Engineer: The target is an RNA-binding protein from Bacillota. Its site combines a helix rich in arginine and lysine with strands bearing valine and isoleucine. How does a small binder satisfy both charged and greasy surfaces?

Target sequence: MTGKERAALRAKANSLEPLFQIGKGGVTEAVIAQTETAYNTKELIKIKVLPQSSPVSAREAARILAEETKSDIIQVIGGVLVLFRVNEQLRKKEQAKKKRAVAAANPKPEKPYYAKMKTEKGALRSFSDKKSKER

Starting binder, 80 residues: SEELREILEKMLREFNLDMYFEDIMEEIEIIKADGFSKKELEKIAENQVLFIYQTMKGGKNVTAAQMQRLKNVILKYLQQ

Analyst: The structures here are models, so every effect on binding is a prediction too. Initially, the binder's second helix lies against target Arg59, Val76 and Ile77, while its third runs past target Ala11 and Asn14 and sets Phe51 on the strands.

Engineer: What does p.Gln48His do in the binder's third helix?

Analyst: Predicted binding is weaker. Gln48 hydrogen-bonds to target Gln75, whereas histidine rests against target Ile77, perhaps a poor trade. Binder Lys57 also loses its salt bridge to target Glu17. The starting design stays.

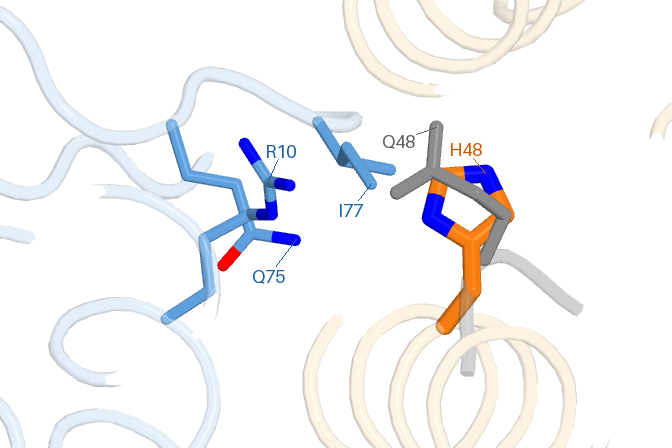
Binder edit p.Gln48His near target Arg10, Gln75 and Ile77, with the old side chain gray, the new orange and target residues blue. Only one of the repeated predictions is pictured each time, with dashes for its possible hydrogen bonds; the description keeps to bonds found in a majority of the models.

Engineer: And p.Leu50Glu, in the same helix?

Analyst: Computed binding goes up sharply. Leucine only grazes target Asn14, but glutamate settles against it, and binder Tyr20 gains contact with target Ile77. A polar, acidic side chain plausibly suits this basic target helix better. This becomes the best design so far.

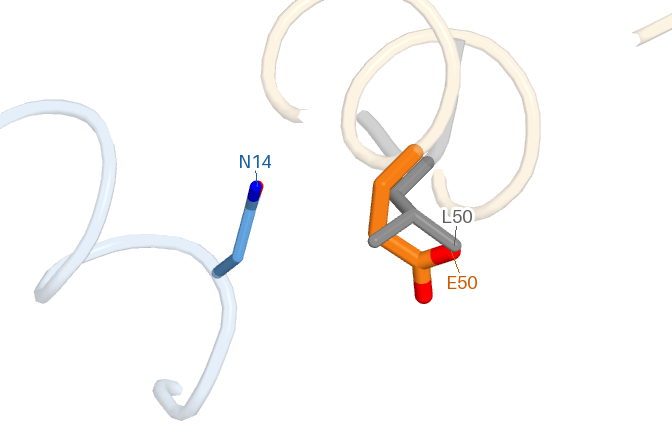
Binder edit p.Leu50Glu beside target Asn14.

Engineer: How about p.Ala64Lys, in the fourth helix?

Analyst: It is predicted to weaken binding and is dropped. Neither residue holds a contact with the target. Binder Tyr20 leaves target Ile77 and binder Asp34 gains a salt bridge to target Arg10, but the cause is unclear.

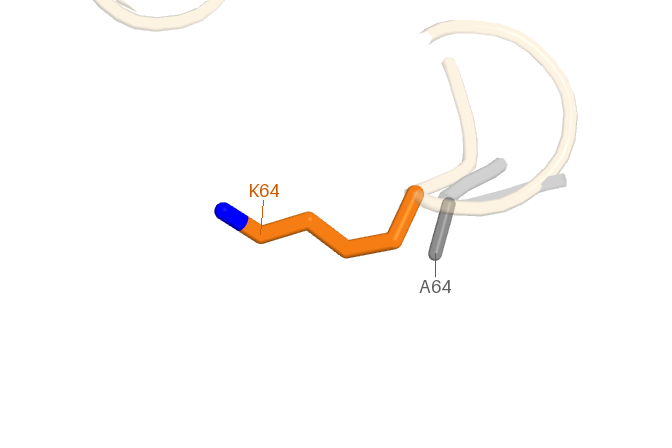
Binder edit p.Ala64Lys, with no target residue close enough to draw.

Engineer: What about p.Asn47Asp, in the third helix?

Analyst: Predicted binding is stronger, so it joins Glu50 in the best design so far. Both residues touch target Ala11 and make a backbone hydrogen bond with target Asn14. With contacts unchanged, the gain may come from negative charge near the basic helix.

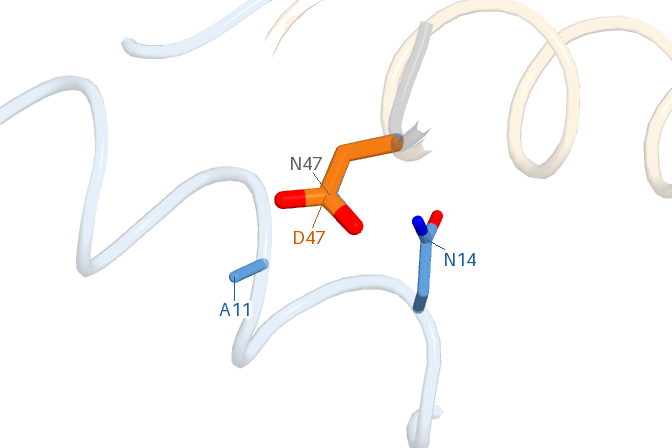
Binder edit p.Asn47Asp beside target Ala11 and Asn14.

Engineer: Suppose we combine p.Glu50Lys/p.Gln54Asn/p.Thr55Leu/p.Asn72Glu?

Analyst: Computed binding goes down steeply, and the set is discarded. Lys50 reverses a charge and hardly reaches target Asn14, while Asn54 loses the hydrogen bond to target Lys46. Leu55 adds contact with target Gly78, and binder position 72 stays off the interface. No single edit can take the blame.

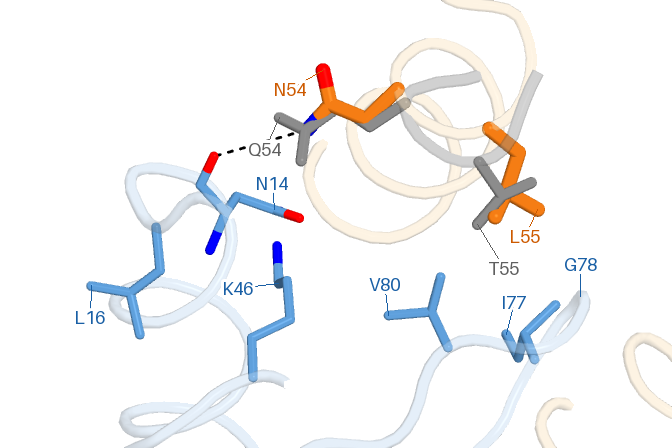
Binder edits p.Thr55Leu/p.Gln54Asn among target Asn14, Lys46, Gly78 and Val80.

Engineer: What follows from p.Glu46Asp, in the third helix?

Analyst: Predicted binding is essentially unchanged. The charge is conserved and neither side chain steadily meets the target, so the binder keeps Glu46.

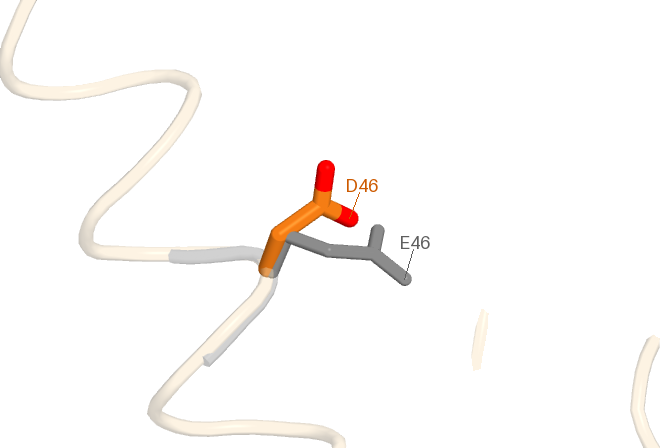
Binder edit p.Glu46Asp, with no target residue within drawing range.

Engineer: And p.Gln54Asn alone?

Analyst: This is predicted to weaken binding. Binder Gln54 hydrogen-bonds to both target Lys46 and the backbone of target Asn14. Asparagine, one carbon shorter, makes neither bond here, suggesting that reach matters. Glutamine stays.

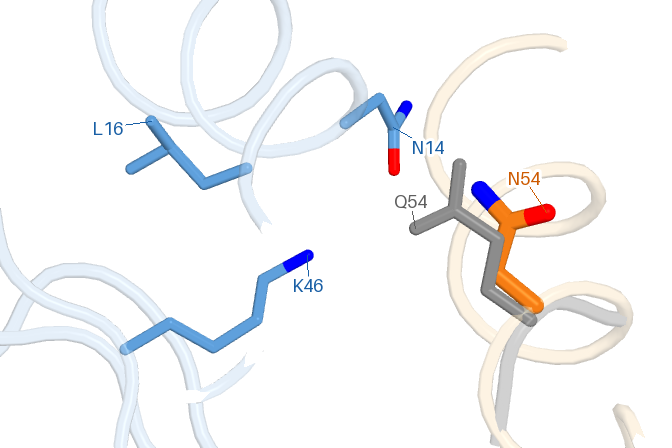
Binder edit p.Gln54Asn near target Asn14, Leu16 and Lys46.

Engineer: How does p.Glu27His/p.Gln48Leu/p.Glu50Met/p.Phe51Tyr fare?

Analyst: Predicted binding is much weaker, and no reliable binding pose emerges. The set removes Glu27, which pairs with target Arg59, and the acid beside target Asn14. It also adds a hydroxyl to the ring lying on target Ile77, Val80 and Val82. Any of these might hurt, and all four edits are dropped.

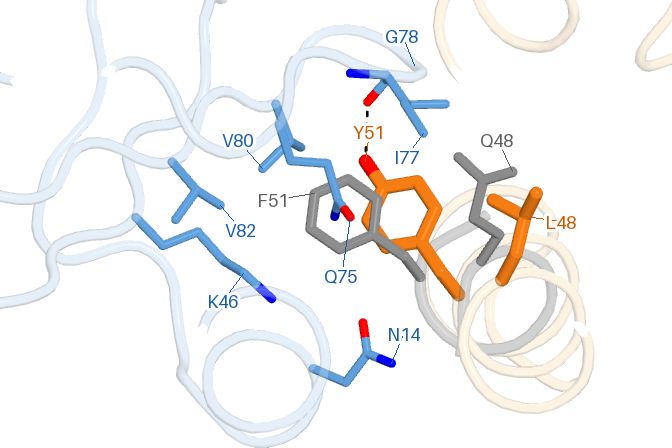
Binder edits p.Phe51Tyr/p.Gln48Leu near target Gln75, Ile77, Val80 and Val82.

Engineer: What about p.Ile44Met, in the third helix?

Analyst: Computed binding goes down a long way. Both side chains touch target Ala7, and binder Glu27 even gains a salt bridge to target Arg10, so the contacts don't explain it. Branched isoleucine may simply fit better than flexible methionine, and it stays.

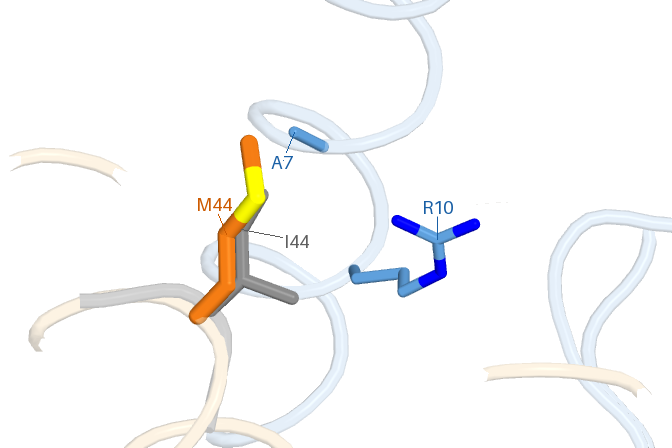
Binder edit p.Ile44Met beside target Ala7 and Arg10.

Engineer: And p.Asp18Glu/p.Glu26Asp/p.Gln48Leu/p.Gln79Asn?

Analyst: Computed binding holds about level. Asp26 forms a salt bridge with target Arg59, which glutamate merely leaned on, and Leu48 meets target Ile77 more fully than glutamine does. Binder positions 18 and 79 make no lasting target contact. The set is not kept.

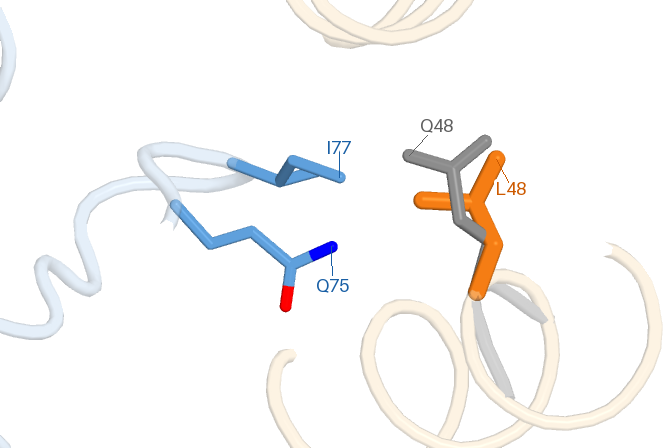
Binder edit p.Gln48Leu beside target Gln75 and Ile77.

Engineer: What comes of p.Phe36Glu/p.Glu50His/p.Thr55Lys/p.Lys57Arg?

Analyst: The set is predicted to weaken binding greatly and is rejected. Its placement is too uncertain to assign new contacts. Previously, the binder's loop residue Phe36 covered target Gly3, Lys4 and Ala7, and Thr55 touched target Val80. Charges may be unwelcome at those spots, though Glu50 is lost too.

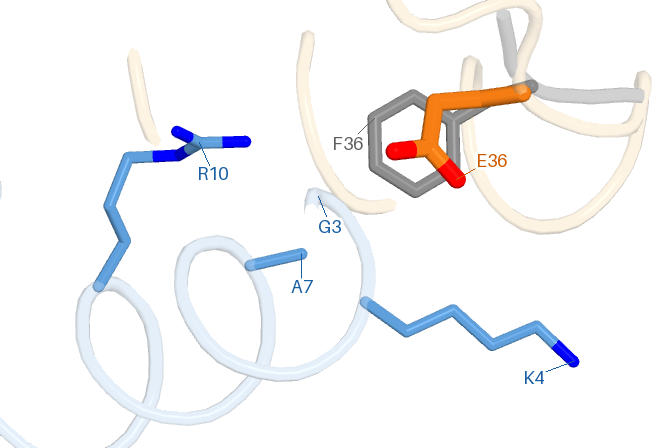
Binder edit p.Phe36Glu, overlaid on the earlier design's pose, near target Gly3, Lys4, Ala7 and Arg10.

Engineer: How about p.Glu9Arg/p.Arg13Pro/p.Met19Gln/p.Ala64Lys?

Analyst: Computed binding goes up, and all four enter the best design so far. Only Gln19 reaches the target, brushing Ala58 and Gly79. Elsewhere, binder Phe15 gains contact with target Gln52, and binder Phe51 with target Lys46. The effect may be indirect and cannot be credited to one edit. Notably, Lys64 alone was unfavorable in an earlier design.

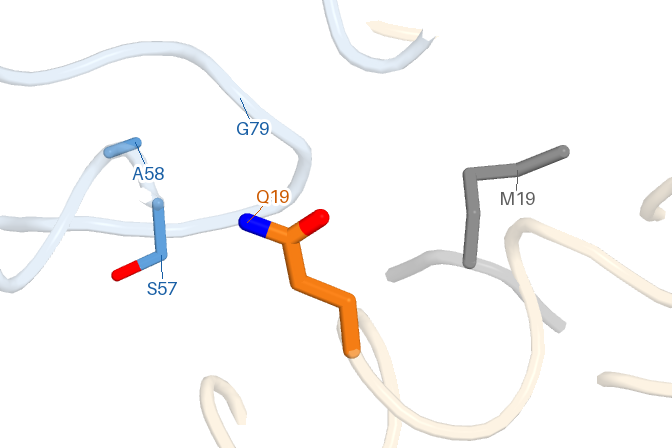
Binder edit p.Met19Gln near target Ser57, Ala58 and Gly79, with the old binder overlaid on the new pose.

Engineer: What does p.Asp23Glu do in the second helix?

Analyst: Predicted binding is far weaker. Binder Asp23 forms a salt bridge with target Arg59, touches target Val76 and Ile77, and hydrogen-bonds to the backbone of target Gly78. Glutamate adds a bond to target Gly79 but loses the bridge, and binder Phe15 leaves target Gln52. The extra length may not fit, so aspartate stays.

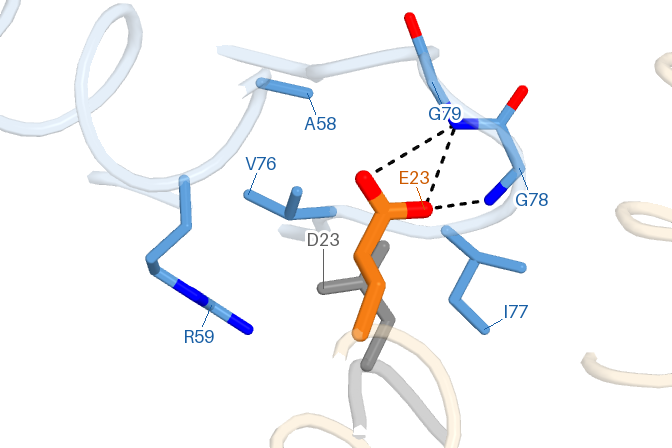
Binder edit p.Asp23Glu among target Arg59, Val76, Ile77, Gly78 and Gly79.

Engineer: And p.Ile31Val, further along that helix?

Analyst: Computed binding hardly moves. The smaller valine only skims target Arg10, which suggests that isoleucine's closer contact contributes little. Ile31 remains.

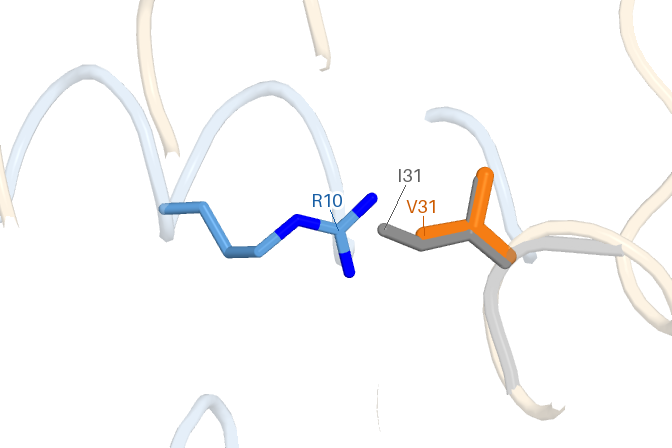
Binder edit p.Ile31Val beside target Arg10.

Engineer: What about p.Phe15Val/p.Asn16Leu/p.Asp23Ser/p.Asp47Glu?

Analyst: Predicted binding is about the same, and the set is left out. Val15 pulls back from target Gln52, Leu16 closes onto target Pro51, and Glu47 preserves aspartate's charge and contacts. Ser23 loses the bridge to target Arg59 but keeps the bond to target Gly78. That bridge may be dispensable, or the other edits may compensate.

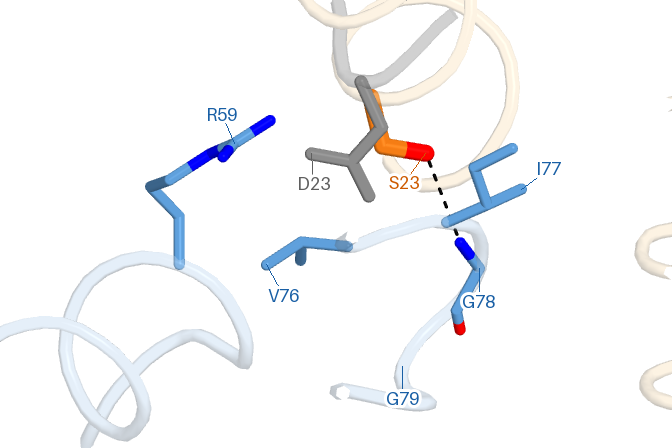
Binder edit p.Asp23Ser near target Arg59, Ile77 and Gly78.

Engineer: And p.Asp23Leu by itself?

Analyst: It is predicted to weaken binding severely. Leucine still touches target Val76 and Ile77, but its side chain can neither pair with target Arg59 nor hydrogen-bond to target Gly78. Binder Glu26 and Glu27 lose hold of that arginine too. The spot seems to prefer something small and polar, and Asp23 stays.

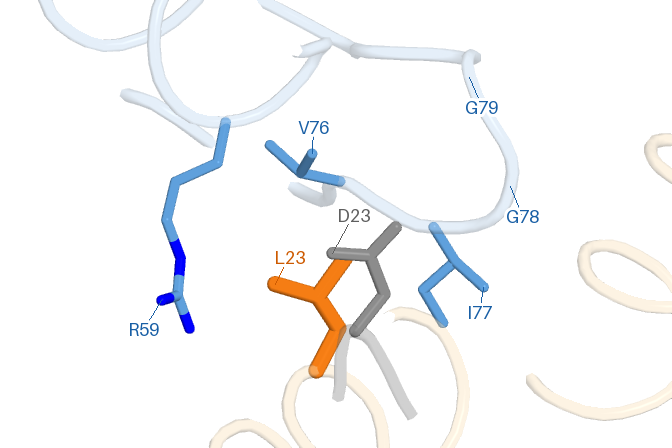
Binder edit p.Asp23Leu near target Arg59, Val76, Ile77 and Gly78.

Engineer: How does p.Asp23Pro/p.Ile30Ala/p.Asp47Ala/p.Glu50Ile do?

Analyst: Computed binding goes down, so the set is dropped. Pro23 retains only the contact with target Ile77, and binder Glu26 and Glu27 again leave target Arg59. Ala30 loses a faint contact with target Arg6. Ala47 and Ile50 keep their contacts but shed their charges. These effects cannot be separated.

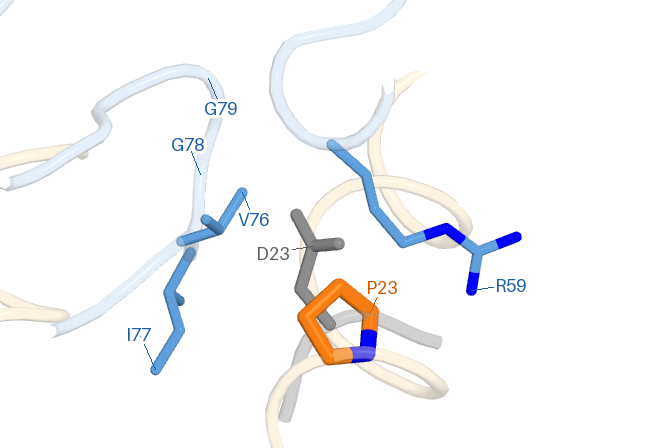
Binder edit p.Asp23Pro near target Arg59, Ile77 and Gly78.

Engineer: Which design comes out best overall?

Analyst: The one carrying p.Glu9Arg/p.Arg13Pro/p.Met19Gln/p.Asn47Asp/p.Leu50Glu/p.Ala64Lys. Its predicted binding is much stronger than the starting design's, and its interface is modeled with confidence.

Final binder: SEELREILRKMLPEFNLDQYFEDIMEEIEIIKADGFSKKELEKIAEDQVEFIYQTMKGGKNVTKAQMQRLKNVILKYLQQ

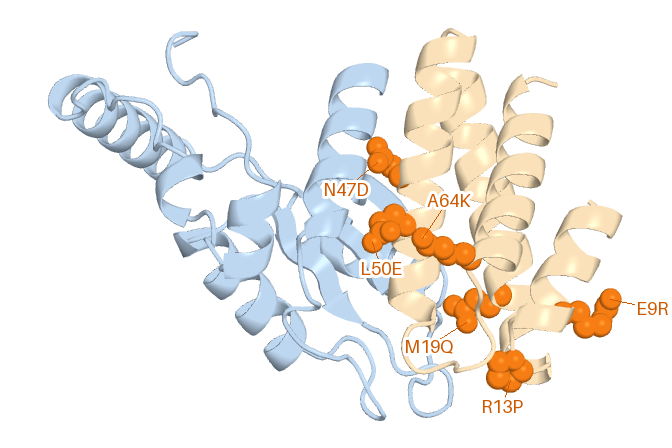
The final complex, with the target pale blue, the binder pale orange and side chains that differ from the start as orange spheres.

Engineer: So what does this target want from a binder?

Analyst: The predictions favor acids facing its basic helix, with binder Asp47 and Glu50 near target Ala11 and Asn14. They favor a short polar residue at binder position 23, where aspartate links target Arg59 and Gly78, a glutamine at 54 long enough to reach target Lys46, and isoleucine at 44 against target Ala7.

The modeled interface also rests on binder Phe51, Tyr20 and Ile52 around target Ile77, binder Phe36 over the start of the target's helix, and binder Glu27, Asp34 and Glu40 paired with target Arg59, Arg6 and Lys4, although none of these binder residues is changed alone. The predictions argue against glutamate or leucine at binder position 23, methionine at 44, histidine at 48 and asparagine at 54. Even an edit that preserves charge or polarity can cost predicted binding when it changes a side chain's reach.